Mutations in a minibinder against recombination endonuclease VII

The target was recombination endonuclease VII from Candidatus Scalindua sp., possibly a single domain of the protein.

Target sequence: MSSKGKISAEKYSIKNRDRLNEQKRNHRLKVNYGITLEDYDKLYEKQNGVCAICSLPEVLMRLQVDHDHKTGKVRGLLCLYCNNILGKAKDSIETLEKAIEYLKGERV

Starting binder sequence: QKFSEKTKEFQKQMRKEFPDFGESKESAKRNKDKIEKRFKELLEEAKGEPKLLKDIEFLFKVVMDMIDFILQ

In silico complex, binder last:
């Protein structure tokens, strides 16, 4: 392959790789959460690029899709910490309310 | 708050350099020192640009806290 053909193929390969990465991300979102990359981006813009609970902006790791495990319904985009908090609390509002009362120093 | 456009570009570069960050304890262990070094380089580049410097300092703190959370 000539040097001109190699350079053109390399530039085409880089552009094609970026398109494939978007397609892979779109596919993963559909499989895991039933939403498209477009749906993700709309949520991201609606939330101003920050976690829906603590307002931590997206950093190295993308904001994670949070969904109701019973219905599959997407609730929003959360940072690592807030998504983990909900997971450890098993989405229990009662548990989270009791944790808030505990932190306020109340005795039960 | 929204990050500056330069800050968004740095995040994009960081994701390309560390595509598997946050996927496991192993990836976090493997990449911790490299990520810290890359942020120190970014802080140096941001000197003289107060908005950019503030953004990168915030990101550095958040990312290192995330790594520590994953590794505990």
């Amino acid at each position: 392959m000539s040097s001109k053909g190699k350079i053109s193929a390399e530039k085409y390969s880089i552009k094609n790789r970026d398109r494939l990465n978007e397609q892979k991300r779109n596919h993963r979102l559909k499989v895991n959460y039933g939403i498209t990359l477009e749906d993700y981006d709309k949520l991201y813009e609606k939330q101003n690029g920050v976690c829906a609970i603590c307002s931590l902006p997206e950093v190295l790791m993308r904001l994670q899709v949070d969904h109701d495990h019973k219905t599959g319904k997407v609730r929003g985009l959360l940072c690592l910490y807030c998504n983990n908090i909900l997971g450890k609390a098993k989405d229990s509002i009662e548990t989270l309310e009791k944790a808030i009362e505990y932190l306020k120093g109340e005795r039960v | 708050q929204k990050f500056s456009e330069k800050t968004k570009e740095f995040q994009k570069q960081m994701r390309k350099e560390f595509p598997d960050f946050g996927e496991s304890k192993e990836s976090a262990k493997r990449n911790k020192d490299k990520i810290e070094k890359r942020f120190k380089e970014l802080l140096e580049e941001a000197k003289g640009e107060p908005k950019l410097l503030k953004d990168i300092e915030f990101l550095f703190k958040v990312v290192m806290d995330m790594i520590d959370f994953i590794l505990q």

All structures and effects described here come from a structure prediction model, not from measurement, and real binding may differ.

Trial 1. The mutation I35V, in the binder's second helix, was predicted to be harmless but no improvement. Isoleucine had packed against the target's L60, and valine, one carbon smaller, still reached it. Elsewhere, binder F18 gained contact with L60, and binder M66 and I70 with target M61, to no net benefit. The starting binder remained the best design so far.

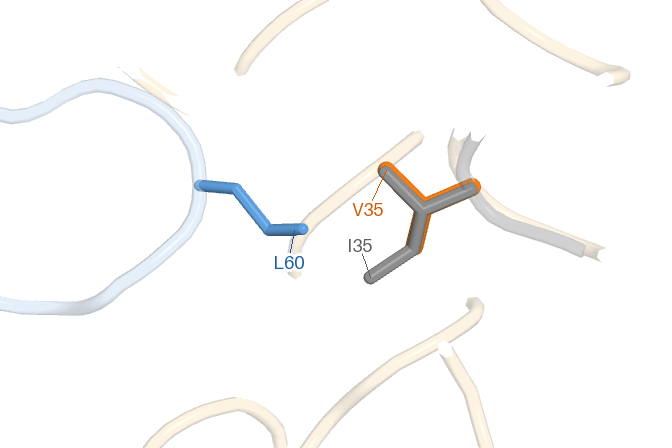
I35V beside target L60, with the old binder laid onto the new pose, the old side chain in gray, the new one in orange and target residues in blue. Only one of the repeated predictions is pictured each time, with dashes for its possible hydrogen bonds; the text counts only contacts that most of the models share.

Trial 2. With V63T, in the binder's third helix, the modelled interface improved greatly. Valine had packed against target V59 and L60, whereas threonine touched only L60. Threonine has nearly the same shape but replaces a methyl group with a hydroxyl, which might suit a position beside a target loop with exposed backbone. No new hydrogen bond to the target appeared, however, so the contacts did not explain the gain. V63T was carried forward.

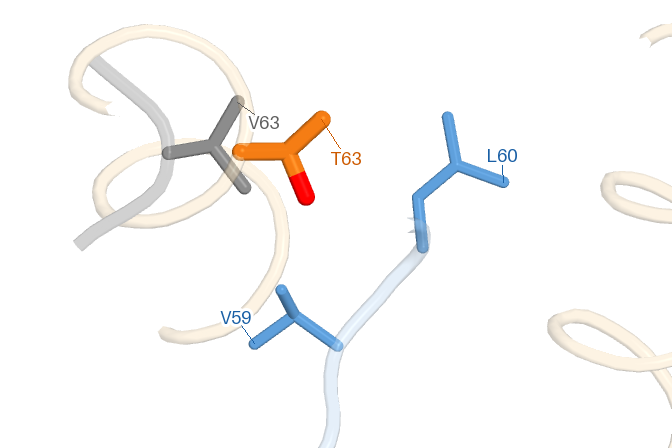
V63T with target V59 and L60.

Trial 3. E23D, in the loop after the binder's first helix, left the modelled interface about as good as before. Glutamate had only grazed target R28, and aspartate, with the same charge on a shorter side chain, made no lasting contact with the target. Losing so marginal an interaction apparently cost little. The mutation was not kept.

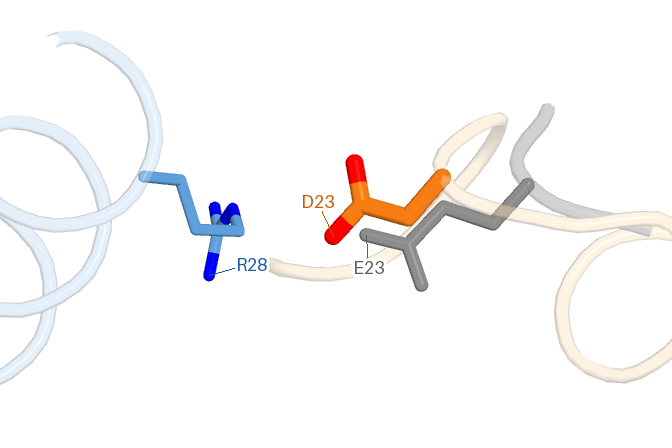
E23D with target R28.

Trial 4. F3L, near the binder's N-terminus, was predicted to be harmful. Phenylalanine had rested against target P57, while leucine lost that contact and merely brushed target E58. Aromatic rings pack well against proline, and the smaller, branched leucine probably could not cover the same surface. F3 stayed.

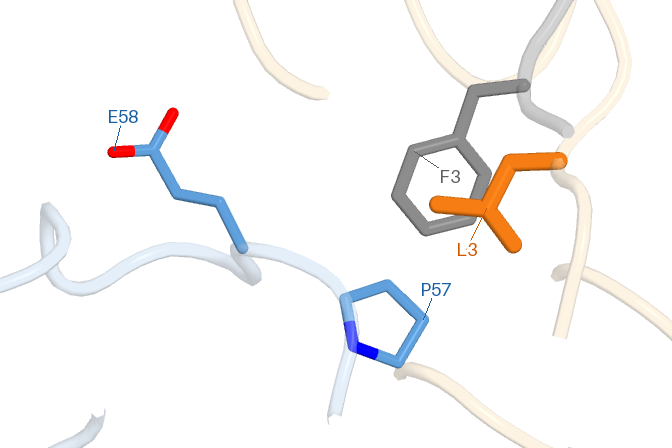
F3L with target P57 and E58.

Trial 5. The modelled interface deteriorated with R15M, in the binder's first helix. Arginine had packed against target E58 and R62, formed a salt bridge with E58 and hydrogen-bonded to the backbone of target V59 and L60. Methionine packed against E58, L60 and R62, and binder Q11 gained packing against V59, but the salt bridge and hydrogen bonds at position 15 were gone. These seemed to be worth more than relief from arginine's like charge near R62, and the mutation was dropped.

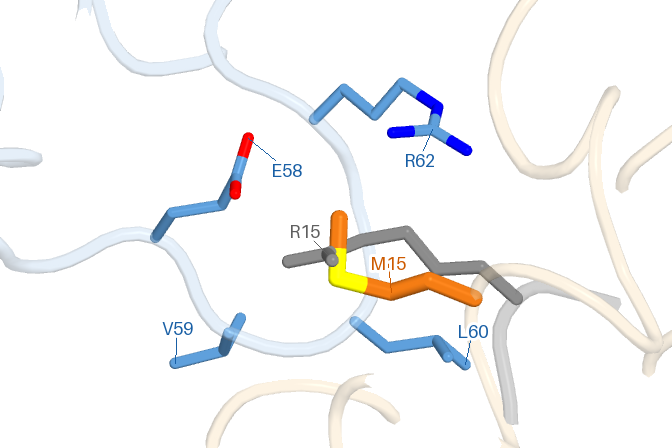
R15M with target E58, V59, L60 and R62.

Trial 6. R15L, at the same binder position, was predicted to be very harmful. Like methionine, leucine packed against target E58, L60 and R62 without replacing arginine's salt bridge or backbone hydrogen bonds. Binder M66 also lost its contact with target L80. The shorter, branched side chain may have fitted less easily than methionine and shifted the binder, which could account for the larger penalty. R15 was retained.

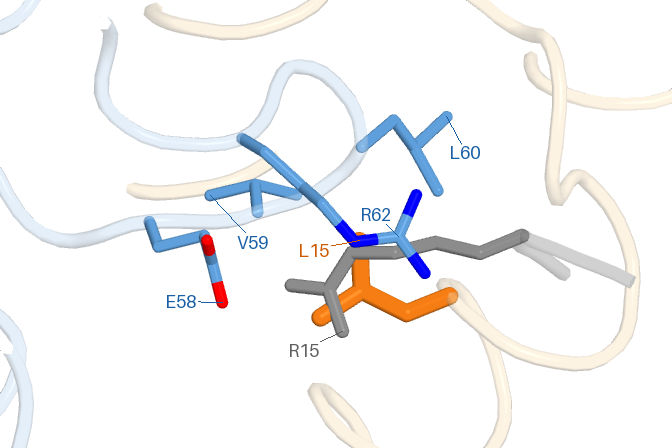
R15L with target E58, V59, L60 and R62.

Trial 7. D65N, in the binder's third helix, was predicted to be neutral. Aspartate had made only glancing contact with target Y81 in the best design so far, and asparagine did the same, while binder Q1 picked up contact with target P57. The negative charge at this position therefore seemed to contribute little. The mutation was not adopted.

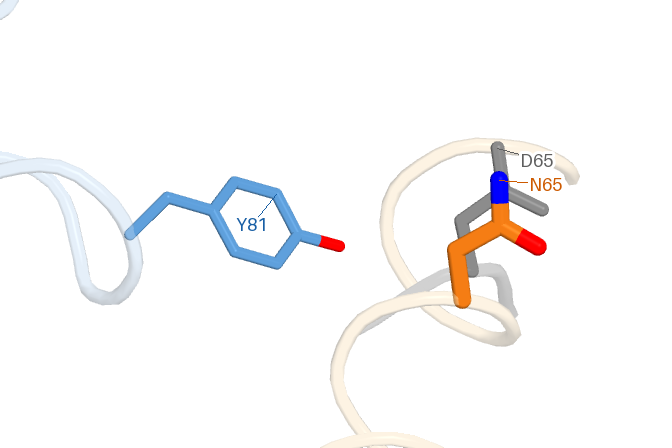
D65N with target Y81.

Trial 8. Q11R in the binder's first helix and F69R in its third were together predicted to be very harmful. Glutamine had hydrogen-bonded to the backbone of target E58 and V59, and phenylalanine had packed against target L80, Y81 and N84. The variant could not be placed on the target with confidence, so there were no reliable new contacts to compare. Each mutation put a long, charged side chain at an established contact, and this trial could not divide the blame. Both were discarded.

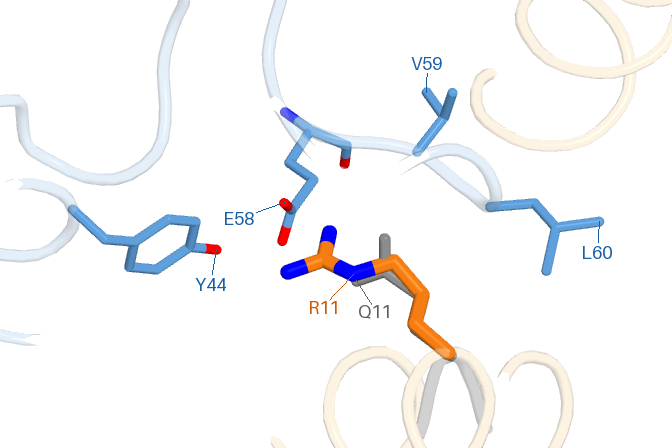
Q11R with target Y44, E58, V59 and L60, the variant laid onto the earlier design's pose.

Trial 9. When Q11S was paired with G22R, in the loop after the binder's first helix, the modelled interface deteriorated sharply. Its geometry became too uncertain for contacts to be read. Serine may have been too short to reproduce glutamine's hydrogen bonds to the backbone of target E58 and V59. Glycine had only skimmed target M61, but replacing it could have strained the loop, since glycine allows backbone angles that other residues resist. Either mutation might have been responsible, and neither was kept.

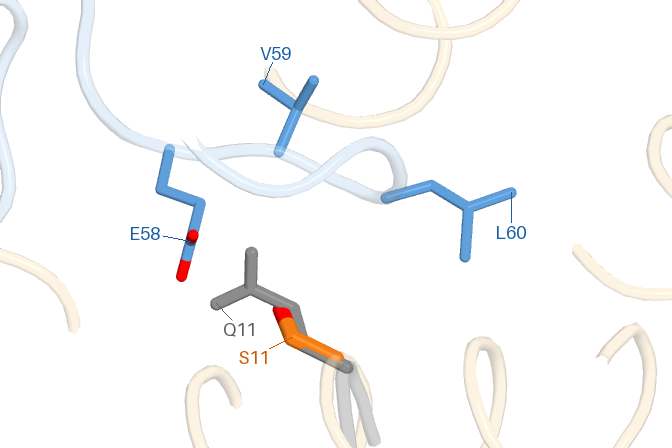
Q11S with target E58, V59 and L60, the variant laid onto the earlier design's pose.

Trial 10. F58M, in the binder's third helix, was predicted to do great harm. Phenylalanine had packed against target P57, and with methionine no dependable binding arrangement emerged. Since methionine is also hydrophobic, the position seemed to need more than a nonpolar side chain. The rigid, flat ring may have supported both the proline contact and the binder's own helix packing. F58 remained.

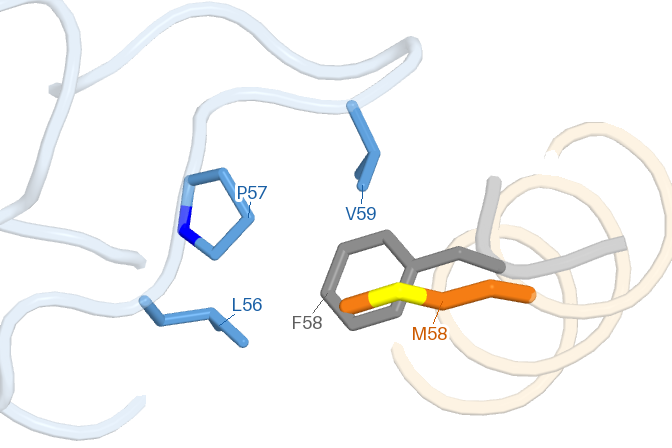
F58M with target L56, P57 and V59.

Trial 11. Made alone in the binder, F69R caused the modelled interface to deteriorate severely. The phenylalanine ring had lain against target L80, Y81 and N84, and the arginine variant had no trustworthy position on the target. A flexible, charged side chain was probably a poor cover for this largely hydrophobic helical patch. F69R was thus sufficient to produce a loss like that in trial 8, leaving the effect of Q11R unknown. It was rejected.

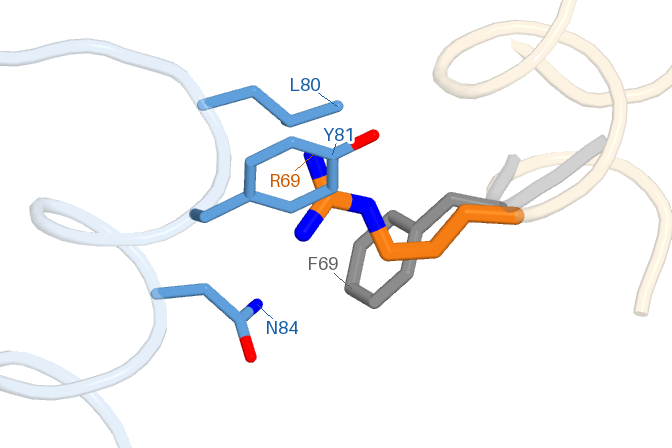
F69R with target L80, Y81 and N84, the variant laid onto the earlier design's pose.

Trial 12. I35V returned alongside E49D, in the loop between the binder's second and third helices, and the pair was predicted to be helpful. Valine preserved the packing against target L60, neither acidic residue at position 49 made steady contact with the target, and binder F21 lost its contact with target M61. None of this accounted for the gain. I35V had been neutral in trial 1, but that was before V63T, so the credit could not be assigned to E49D alone. Both mutations joined the best design so far.

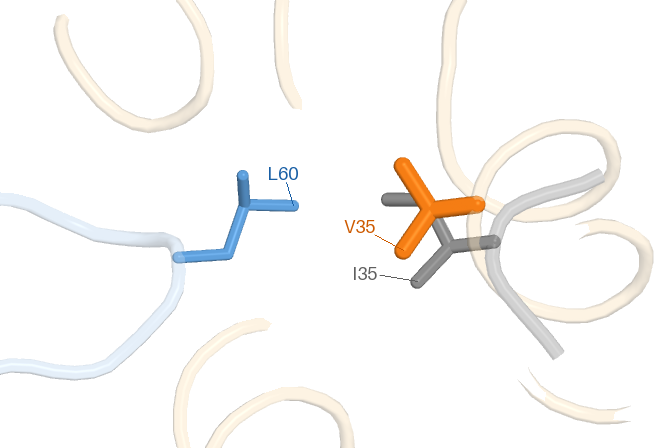
I35V with target L60.

Trial 13. The modelled interface improved with A28V, in the binder's second helix. Neither alanine nor valine at this position was in sustained contact with the target. Elsewhere, binder F21 regained its packing against target M61, and binder I70 lost its contact with the same residue. The larger side chain may have acted indirectly, by adjusting the neighbouring loop that carries F21. A28V was carried forward.

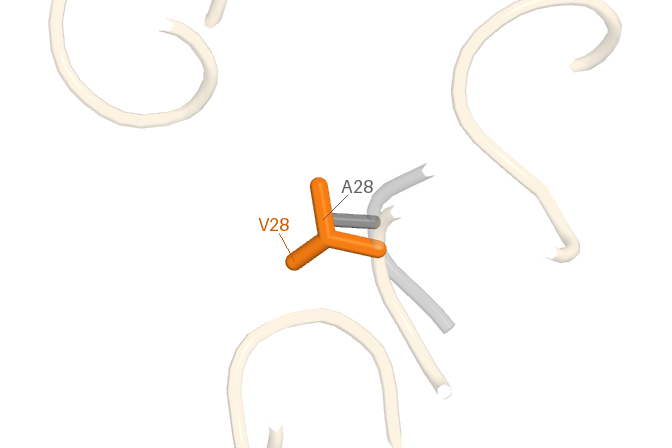
A28V, with no target residue close enough to be drawn.

Trial 14. R15N, in the binder's first helix, was predicted to be harmful. Asparagine packed only against target R62, giving up arginine's packing and salt bridge with target E58 and its hydrogen bond to the backbone of target V59. Binder I70 touched target M61 again, without making up the loss. Polarity alone was apparently insufficient in a short, uncharged side chain, and R15 stayed.

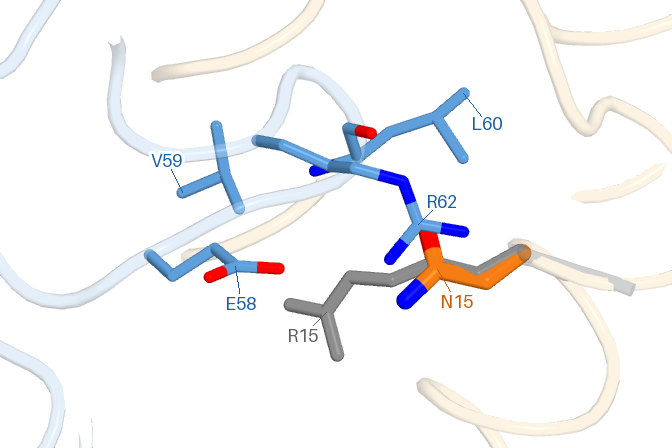
R15N with target E58, V59, L60 and R62.

Trial 15. Combining Q1Y, at the binder's N-terminus, with F58D, in its third helix, made the modelled interface far worse. Tyrosine extended glutamine's packing on target P57 to target L56 as well, while aspartate lost phenylalanine's contact with P57 and formed no stable replacement. Binder R15 gained packing on target L60, and binder I70 on target M61. Given the result with F58M, removal of the ring was the likelier cause, although neither mutation was tested alone. Both were dropped.

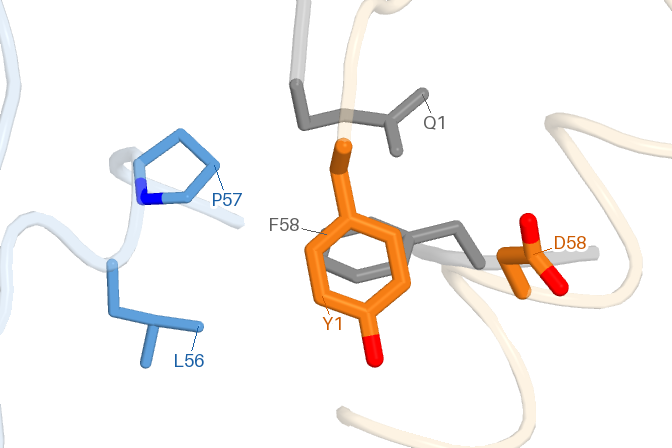
Q1Y and F58D with target L56 and P57.

Trial 16. R15Y in the binder's first helix, together with D65K in its third, was predicted to be highly harmful. Tyrosine hydrogen-bonded to target E58 and the backbone of target V59 and packed against target E58, L60 and R62, but could not form arginine's salt bridge. Lysine, like aspartate, hardly reached target Y81, and binder I70 gained contact with target M61. Losing the salt bridge would fit the other results at position 15, but the charge reversal at position 65 might also have contributed. Neither mutation was kept.

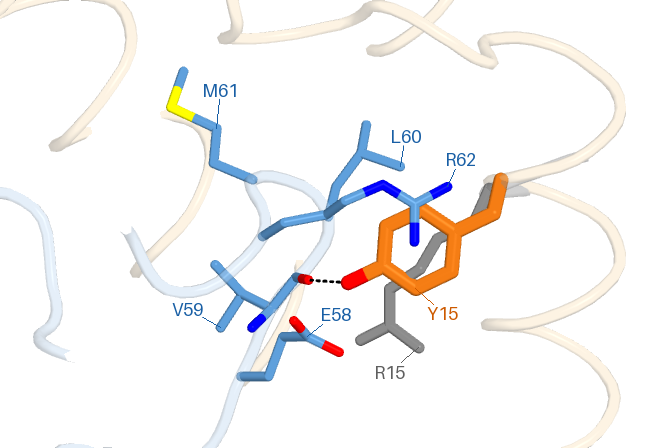
R15Y with target E58, V59, L60, M61 and R62.

The best design overall came from trial 13 and carried A28V, I35V, E49D and V63T. Its interface was modelled with confidence and was predicted to be far better than the starting one.

Final binder sequence: QKFSEKTKEFQKQMRKEFPDFGESKESVKRNKDKVEKRFKELLEEAKGDPKLLKDIEFLFKVTMDMIDFILQ

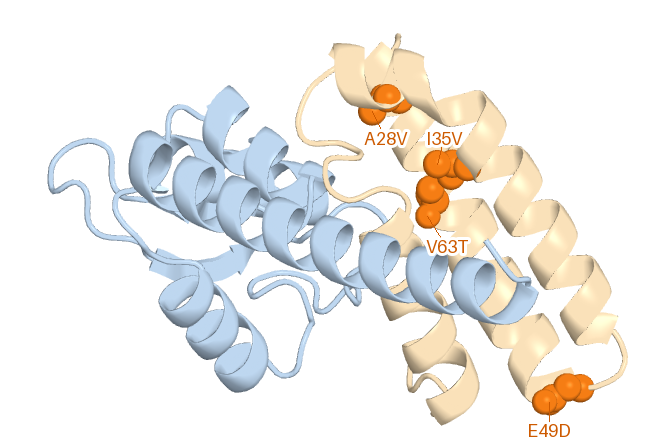
The whole final complex, with the target in pale blue, the binder in pale orange and the side chains that differ from the start as orange spheres.

The predictions favored a binder that covered both the target's L56 to R62 loop and its helical patch at L80, Y81 and N84. They preferred aromatic rings at binder F3 and F58 against target P57, and at binder F69 against the helical patch, where binder M66 and I70 also packed. Binder L59 and V62 covered target V59, while binder M14, F21, V35 and T63 surrounded target L60. These were mostly nonpolar contacts, yet threonine was strongly preferred to valine at position 63.

On the polar side, the predictions favored arginine at binder position 15, long enough to reach the target's loop backbone and charged to pair with target E58, despite the nearby target R62. Binder Q11 also hydrogen-bonded to that backbone, though its value was never isolated. Binder E23 formed a salt bridge with target R28 in the final model, but both it and binder D65 had tolerated conservative mutations. The changes to avoid, on these predictions, were replacing the binder's rings at positions 3, 58 and 69 with non-aromatic side chains and giving up R15, even in exchange for hydrophobic packing. The modelled gains came from small substitutions that left those anchors in place.